Nanobody Design Against a Transposase Family Protein from Hugenholtzia roseola

Target sequence: MDFSLFISQMQDPRRRVGQRYPFDAMMWMIFLSIACGYESSRKMASFCKAQEDLFVRHFKLKHGVPSHVTFHSLLFHLNSHLFCDAF

Starting nanobody, numbered sequentially like the target: QVQLVESGGGLVQAGGSLRLSCAASRRELVYYDRAWFRQAPGKEREFVAKISVDGRFTTYGDSVKGRFTISRDNAEYLVYLQMDSLKPEDTAVYYCAAMRPFLEEVSESLYAYWGQGTQVTVSS

Folding the sequences together gives this model.
């Protein structure tokens, strides 16, 4: 399964417009950070900040790269979404 | 049960100031965008202010812009609304709310958790 297809299946279908950070861009930034050995939200934010011009241009980010709190919040909500239904 | 609790409401003279607080009973609510809404008698609920999970992005309703300031303290599970230069038309029940993050929209239908409200009355 293509990673891009996986991300699109996880995207909230009700909230495609007005996203502060596009969901697929956030998932790609998380994936690329982990692939490069940056596995915490603080390290993800640092990795993306060091390459900010690249990420902003490629993903057309209006607000720069996400902060570590933003990465943590996304990971929290993905975890909650994926696992809360199991309980 | 109740996951958001507002406090700090009361009676104040026009031109005065109040600070509302919203306490989250669960720590996971720090990972939500937080907002204030208000509802005056006989009117529909009105958006007041919104703040992103990391505090970087704030949005204000037109009627309060420049007078109200939203802030958050995630270490204490608190969100504040500083209301300055209060007017009689600011009289309402103020509600704190939480929604999943990353959206710029302010529609009340997007908010998953709501407090019970605190009354603010501004006398002329």
């Amino acid at each position: 399964m293509d990673f891009s297809l996986f991300i699109s299946q996880m995207q909230d279908p009700r909230r495609r417009v007005g996203q502060r950070y596009p969901f697929d861009a956030m998932m790609w930034m998380i994936f690329l950070s982990i692939a490069c050995g940056y596995e915490s939200s603080r390290k993800m934010a640092s990795f993306c900040k060091a390459q900010e011009d690249l990420f902003v241009r490629h993903f057309k980010l209006k607000h720069g790269v996400p902060s570590h709190v933003t990465f943590h919040s996304l990971l929290f909500h993905l975890n909650s979404h994926l696992f809360c239904d199991a309980f | 049960q109740v996951q958001l609790v507002e406090s700090g409401g009361g009676l104040v003279q026009a031109g005065g100031s109040l600070r509302l607080s919203c306490a989250a009973s669960r720590r996971e609510l720090v990972y939500y965008d937080r907002a204030w809404f208000r509802q005056a008698p006989g009117k529909e609920r009105e958006f007041v202010a919104k703040i992103s999970v990391d505090g970087r992005f704030t949005t204000y309703g037109d009627s309060v812009k420049g007078r109200f300031t939203i802030s958050r303290d995630n270490a204490e599970y608190l969100v504040y609304l500083q209301m300055d230069s209060l007017k009689p038309e600011d009289t309402a029940v103020y509600y704190c709310a939480a929604m999943r993050p990353f959206l710029e929209e302010v529609s009340e239908s997007l908010y998953a958790y709501w407090g019970q409200g605190t009354q603010v009355t501004v006398s002329s």

All structures and binding effects here are model predictions, and experiments might show something different.

1. The first candidate is Y31M/Y32H/F57Q/E104Q. In CDR1, Tyr31 lies against target His72, Ser73 and Phe76, and Tyr32 against His77. Phe57 in CDR2 and Glu104 in CDR3 both touch target Arg20 and His63. The result is a poorer predicted binder, so the starting sequence remains the working design. No reliable pose emerges, although losing aromatic surface may contribute.

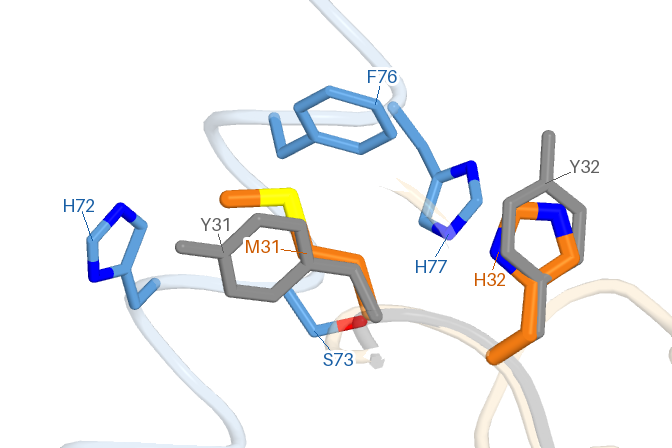
Y31M/Y32H overlaid on the earlier pose near target His72, Ser73, Phe76 and His77, with old side chains gray, new ones orange and target residues blue. Only one of the repeated predictions is pictured each time, with dashes for its possible hydrogen bonds; the description keeps to bonds found in a majority of the models.

2. Y31V/Y32F/S52G/D54N changes the same tyrosines and two CDR2 residues: Ser52 grazes target Arg20, and Asp54 hydrogen-bonds to target Ser67 and Thr70. The set is computed to be unfavorable. Its placement is uncertain, but asparagine may accept hydrogen bonds from those hydroxyls less well than aspartate.

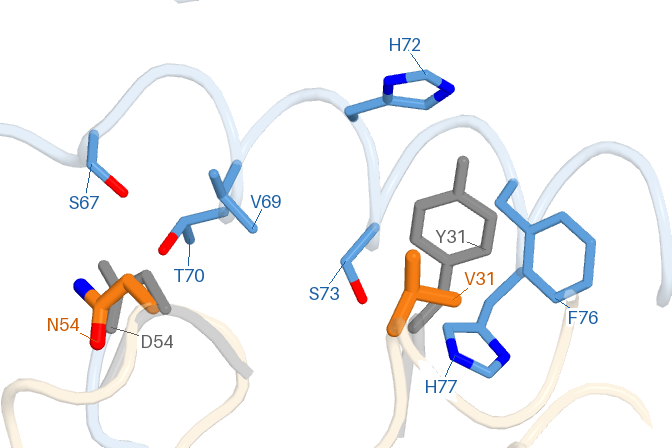
Y31V/D54N overlaid on the earlier pose near target Ser67, Thr70 and Ser73.

3. L103Y/A112Y alters CDR3, where Leu103 rests on target Arg15 and Gln19 and Ala112 has no lasting contact. This candidate is a better predicted binder and becomes the working design. Tyr103 keeps the packing and adds hydrogen bonds to target Gln11 and the Arg15 backbone, while Tyr112 reaches target Asp85. Either tyrosine could account for the gain, since a hydroxyl-bearing ring suits such polar surroundings.

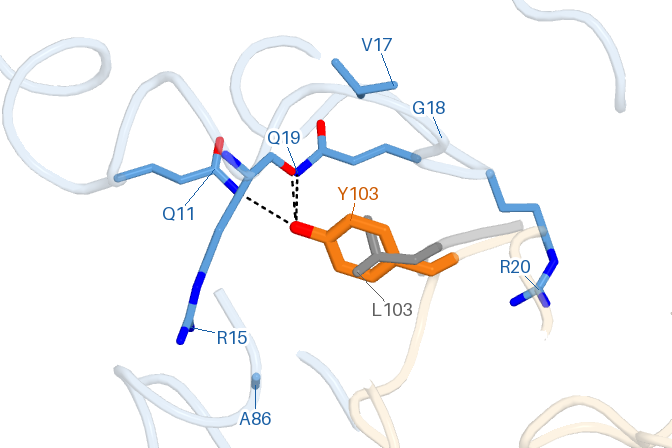
L103Y near target Gln11, Arg15 and Gln19.

4. Y31F/V53W removes the hydroxyl of Tyr31 and enlarges Val53 in CDR2, both of which touch target Ser73. By the model, binding becomes far less likely. No dependable complex is found; tryptophan may be too bulky beside the target helix.

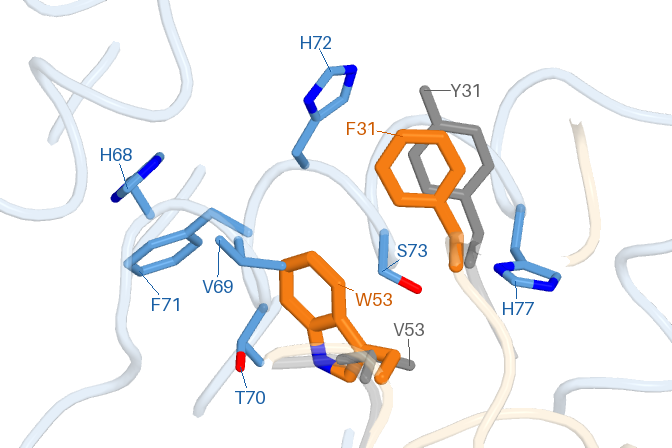
Y31F/V53W overlaid on the earlier pose near target Val69, His72 and Ser73.

5. Y31R/D54S/Y103H/Y112M replaces both new tyrosines, along with Tyr31 on the target helix and Asp54, the partner of target Ser67 and Thr70. The combination is predicted to be very harmful. Without a trustworthy pose, the loss cannot be traced to any one site.

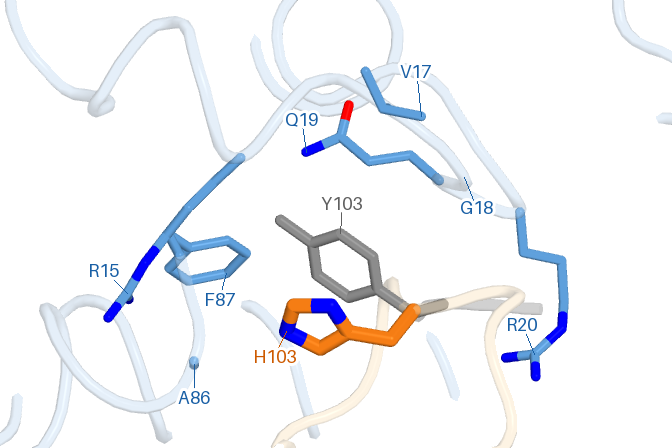
Y103H overlaid on the earlier pose near target Arg15 and Gln19.

6. V53P/F57S/Y103I/E104D changes Val53, next to target Ser73, and three binder residues around target Arg20. The candidate is a much poorer predicted binder, and the model cannot place it securely. Smaller side chains at 57, 103 and 104 may leave the target's Arg20 loop poorly enclosed.

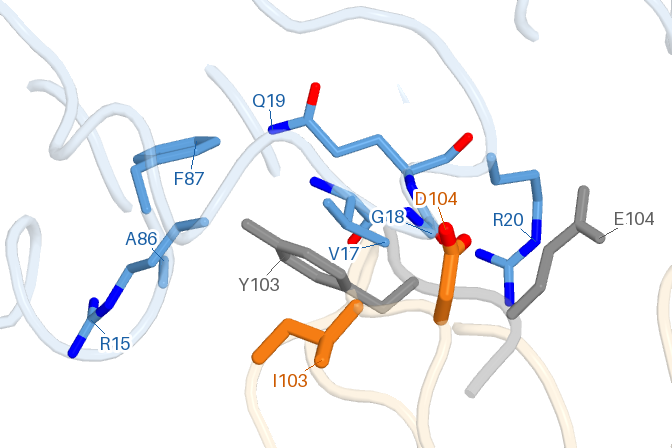
Y103I/E104D overlaid on the earlier pose near target Gly18, Gln19 and Arg20.

7. S52W/Y103V enlarges Ser52, which only brushes target Arg20, and shrinks Tyr103, which lies along target Arg15 and Gln19. The pair is computed to be strongly unfavorable. The geometry is unresolved, but tryptophan could crowd the arginine, and valine lacks tyrosine's reach and hydroxyl.

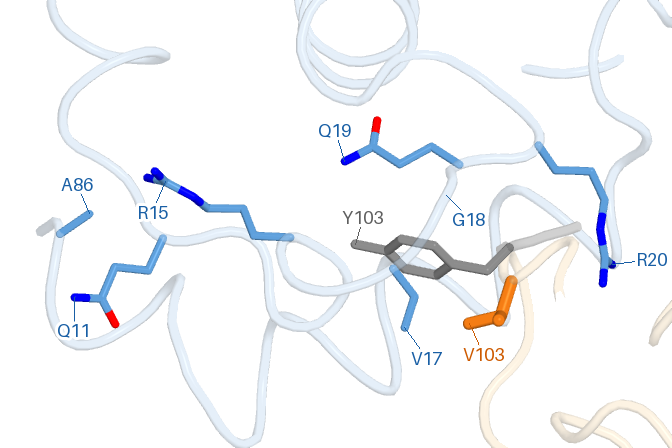
Y103V near target Gln11, Arg15 and Gln19.

8. Y31L/P101L puts leucine in place of Tyr31, on target His72, Ser73 and Phe76, and of Pro101 in CDR3, on target His77. This candidate is far less likely to bind, by the model. No clear pose results; the flat ring or proline's restraint on the loop may be missed.

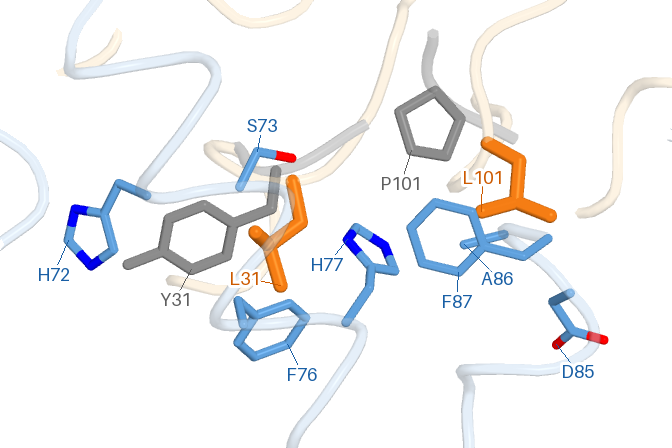
Y31L/P101L overlaid on the earlier pose near target Phe76 and His77.

9. Y31S/R56W/R100D/Y103Q again replaces Tyr31 and Tyr103. It also changes Arg56 in CDR2, hydrogen-bonded to target Tyr21 and the His63 backbone, and Arg100 in CDR3, close to the like-charged target Arg15. The mutations are predicted to be very harmful. The binding mode is undetermined, and any relief of repulsion is presumably outweighed by the other changes.

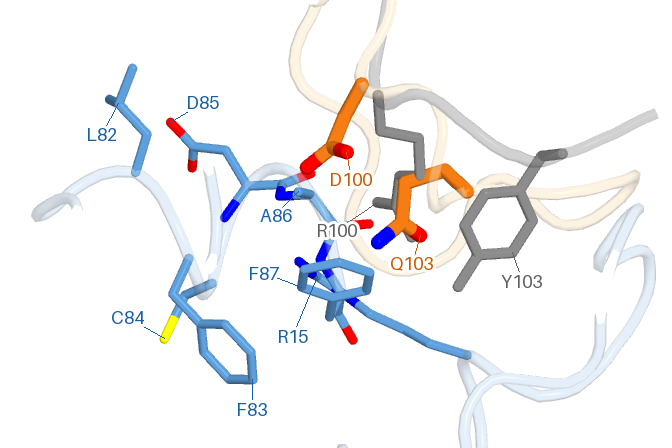
R100D/Y103Q overlaid on the earlier pose near target Arg15 and Ala86.

10. Y103R/Y112A removes the tyrosines that touch target Arg15 and Asp85, respectively. A poorer predicted binder results, with no convincing pose. Arg103 would bring positive charge near target Arg15 and Arg20, and Ala112 is probably too short to make contact.

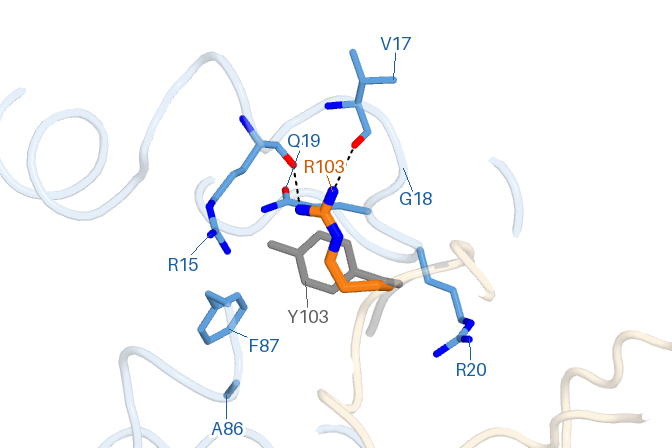
Y103R near target Arg15, Gln19 and Arg20.

11. In V30T/R100N/E105D/Y111V, the original Arg100 sits against target Arg15 and Ala86, Glu105 skims target Val17 and Gly18, and Val30 and Tyr111 make no consistent contact. The set is computed to be favorable and is carried into the working design. Asn100 hydrogen-bonds to target Gln9, while the other new residues make little or no contact. The Pro101 backbone now bonds to target Arg20 and Phe102 reaches target Phe6 and Met10, although Tyr103 loses its bond to the target's Arg15 backbone. Removing charge repulsion may let CDR3 settle better, but no mutation is tested alone.

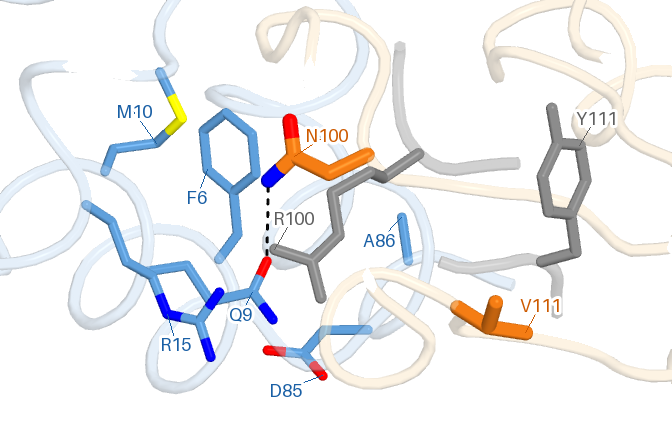
R100N/Y111V near target Phe6, Gln9, Met10 and Arg15.

12. F102V/Y103F changes Phe102, which fills a pocket including target Phe6, Met10, Met26 and Leu74, and Tyr103, now hydrogen-bonded to target Gln19 and the Gln9 backbone. By the model, the candidate is less likely to bind. Val102 packs only against target Met10 and Gln19, and Phe103 keeps its packing but loses those hydrogen bonds. An underfilled pocket and a missing hydroxyl are both plausible costs.

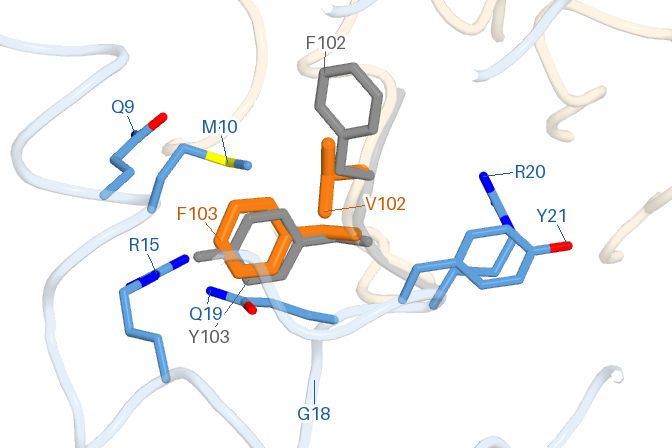
F102V/Y103F near target Gln9, Met10 and Gln19.

13. E28D/Y31H shortens two CDR1 residues: Glu28, on target Phe76, and Tyr31, on target His72, Ser73 and Phe76. The pair is predicted to be helpful and joins the working design. Both retain their packing, and His31 bonds to target Ser73 through its side chain, where tyrosine used its backbone. A compact polar ring may suit this helix face, though Asp28 could also contribute.

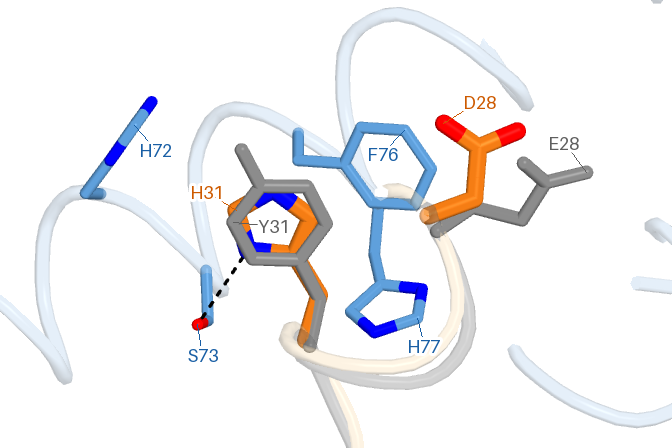
E28D/Y31H near target His72, Ser73 and Phe76.

14. D28P/D105T/L110Q/Y112F replaces Asp28 on target Phe76, the marginally engaged Asp105 and Leu110, and Tyr112, which now lies on target Met1, Leu5 and Gln9 and hydrogen-bonds to that glutamine. The change is computed to be unfavorable. Pro28, Gln110 and Phe112 hold no stable contact, and binder Asn100 and Ser109 also lose their bonds to target Gln9. The Tyr112 hydroxyl may help anchor this stretch of CDR3.

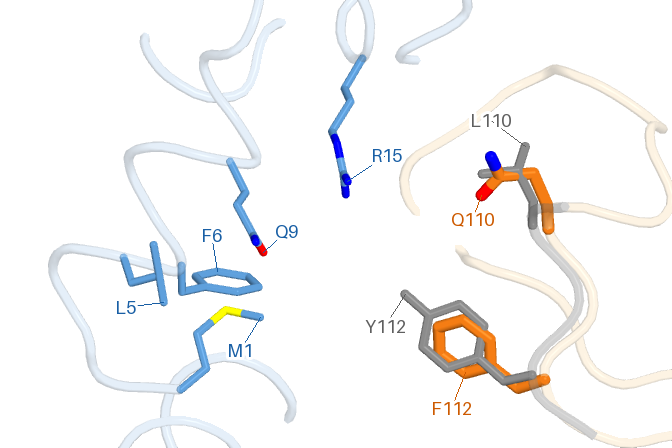
L110Q/Y112F near target Met1, Leu5 and Gln9.

15. D28E/Y32F/D105F/Y113R alters Asp28 on target Phe76, Tyr32 on target Met1 and His77, Asp105 near target Gly18, and Tyr113, which bonds to the target's Met1 backbone. This is a poorer predicted binder. Glu28 keeps its contact, Phe32 meets target Phe3, Phe6 and His77, and Phe105 covers target Gly18. However, Arg113 disengages and Tyr112 loses its bond to target Gln9, so the added packing apparently fails to repay the lost hydrogen bonds.

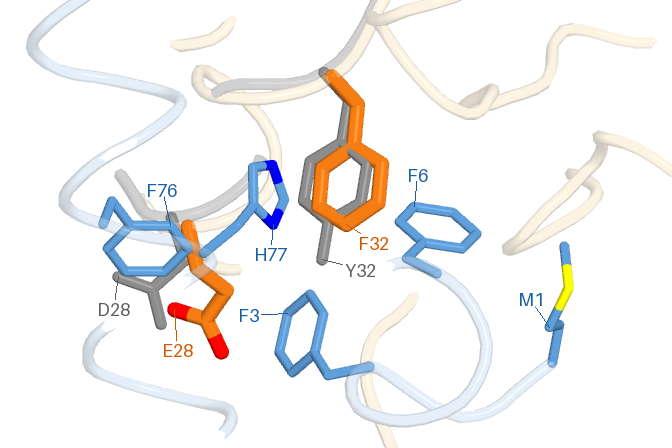
D28E/Y32F near target Phe3, Phe6, Phe76 and His77.

16. D28K/S109A reverses the charge beside target Phe76 and trims Ser109 in CDR3, which hydrogen-bonds to target Gln9 and Arg15. The pair is predicted to be essentially harmless, with no gain, and the working design stays. Lys28 still touches target Phe76, while Ala109 loses the serine's bonds. Those bonds and the charge at 28 seem to matter little, unless their effects cancel.

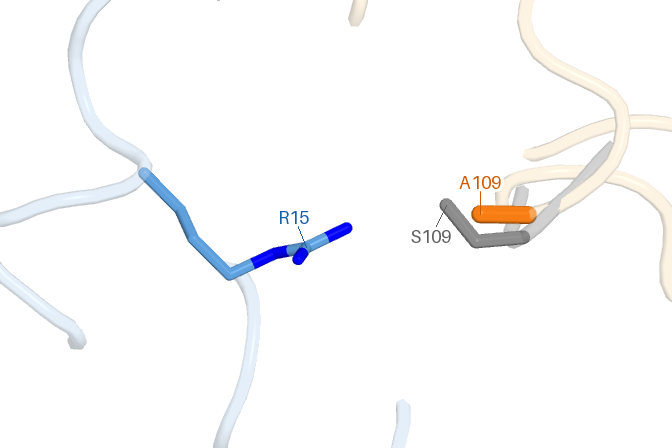
S109A near target Arg15.

17. Y32F/Y112M replaces Tyr32, on target Met1 and His77, and Tyr112, on target Met1, Leu5 and Gln9. The model makes this candidate less likely to bind. Phe32 retains only target His77, Met112 makes no lasting contact, and binder Asn100 and Tyr103 lose their bonds to target Gln9. This again suggests that Tyr112 supports the network around that glutamine.

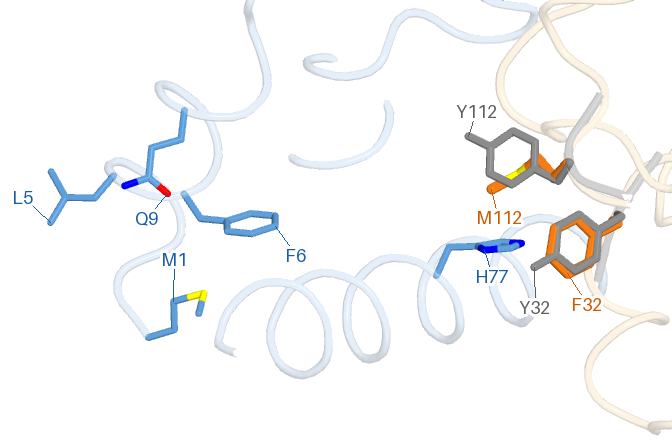
Y32F/Y112M near target Met1, Gln9 and His77.

18. H31Y/Y103L restores two starting residues, replacing His31, bonded to target Ser73, and Tyr103, bonded to target Gln9, Gln19 and Arg20. The reversion is predicted to be harmful. Tyr31 keeps the packing and bonds to target His72, whereas Leu103 retains some packing but no hydrogen bonds. The contacts point toward position 103 without isolating it.

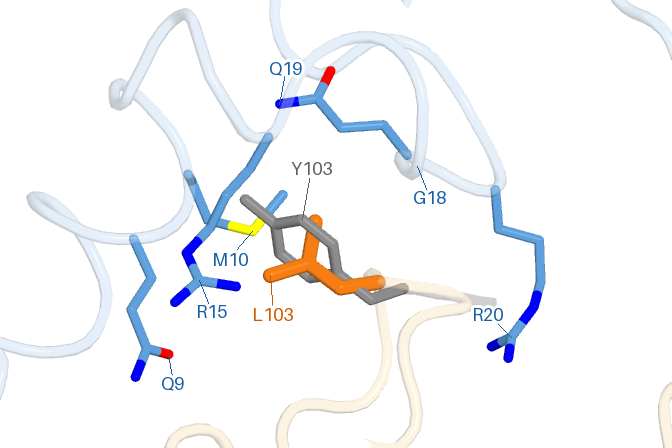
Y103L near target Gln9, Gln19 and Arg20.

19. N100Q/P101T/F102E/E104Q alters the core of CDR3. Asn100 bonds to target Gln9, Pro101 to target Arg20, Phe102 occupies the pocket, and Glu104 forms a salt bridge with target Lys62. The set is computed to be strongly unfavorable, and no credible pose remains. Burying glutamate among hydrophobic residues is one likely penalty.

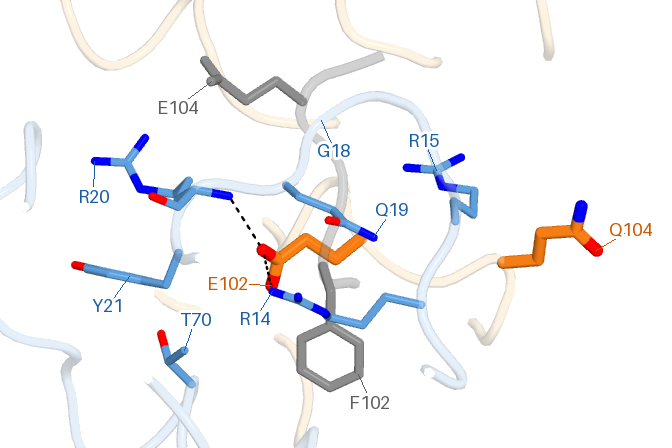
F102E/E104Q near target Gly18, Arg20 and Thr70.

The best design overall is candidate 13, which carries E28D/V30T/Y31H/R100N/L103Y/E105D/Y111V/A112Y. It is a far better predicted binder than the starting nanobody, and its interface is modelled with moderate confidence.

Final sequence: QVQLVESGGGLVQAGGSLRLSCAASRRDLTHYDRAWFRQAPGKEREFVAKISVDGRFTTYGDSVKGRFTISRDNAEYLVYLQMDSLKPEDTAVYYCAAMNPFYEDVSESLVYYWGQGTQVTVSS

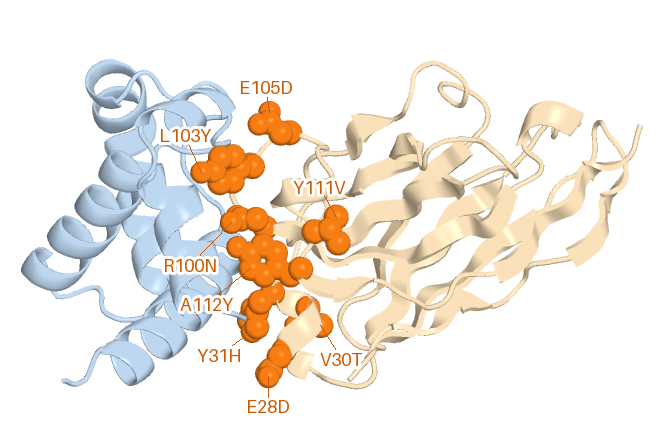
The final complex, with the target pale blue, the binder pale orange and side chains that differ from the start as orange spheres.

Because mutations always come in groups, the preferences at single positions are inferences. The predictions favor a CDR3 whose backbone at 101 to 104 hydrogen-bonds to target Gly18 and Arg20, with a large hydrophobic ring at 102 to fill the pocket. They favor tyrosines at 103 and 112 and neutral asparagine at 100, all bonding to target Gln9, with Tyr113 reaching target Met1.

In CDR1, a polar ring such as His31 suits the target helix around Ser73, and Asp33 pairs with target Arg20. The favored design also keeps Asp54 for target Ser67 and Thr70, Arg56 for target Tyr21, and Phe57 and Glu104 around target Arg20 and His63. Binder positions 28 and 109 appear more tolerant. The predictions argue against positive charge at 100 or 103, tryptophan at 52 or 53, a small or charged residue at 102, and trading the hydrogen-bonding CDR3 tyrosines for purely hydrophobic side chains.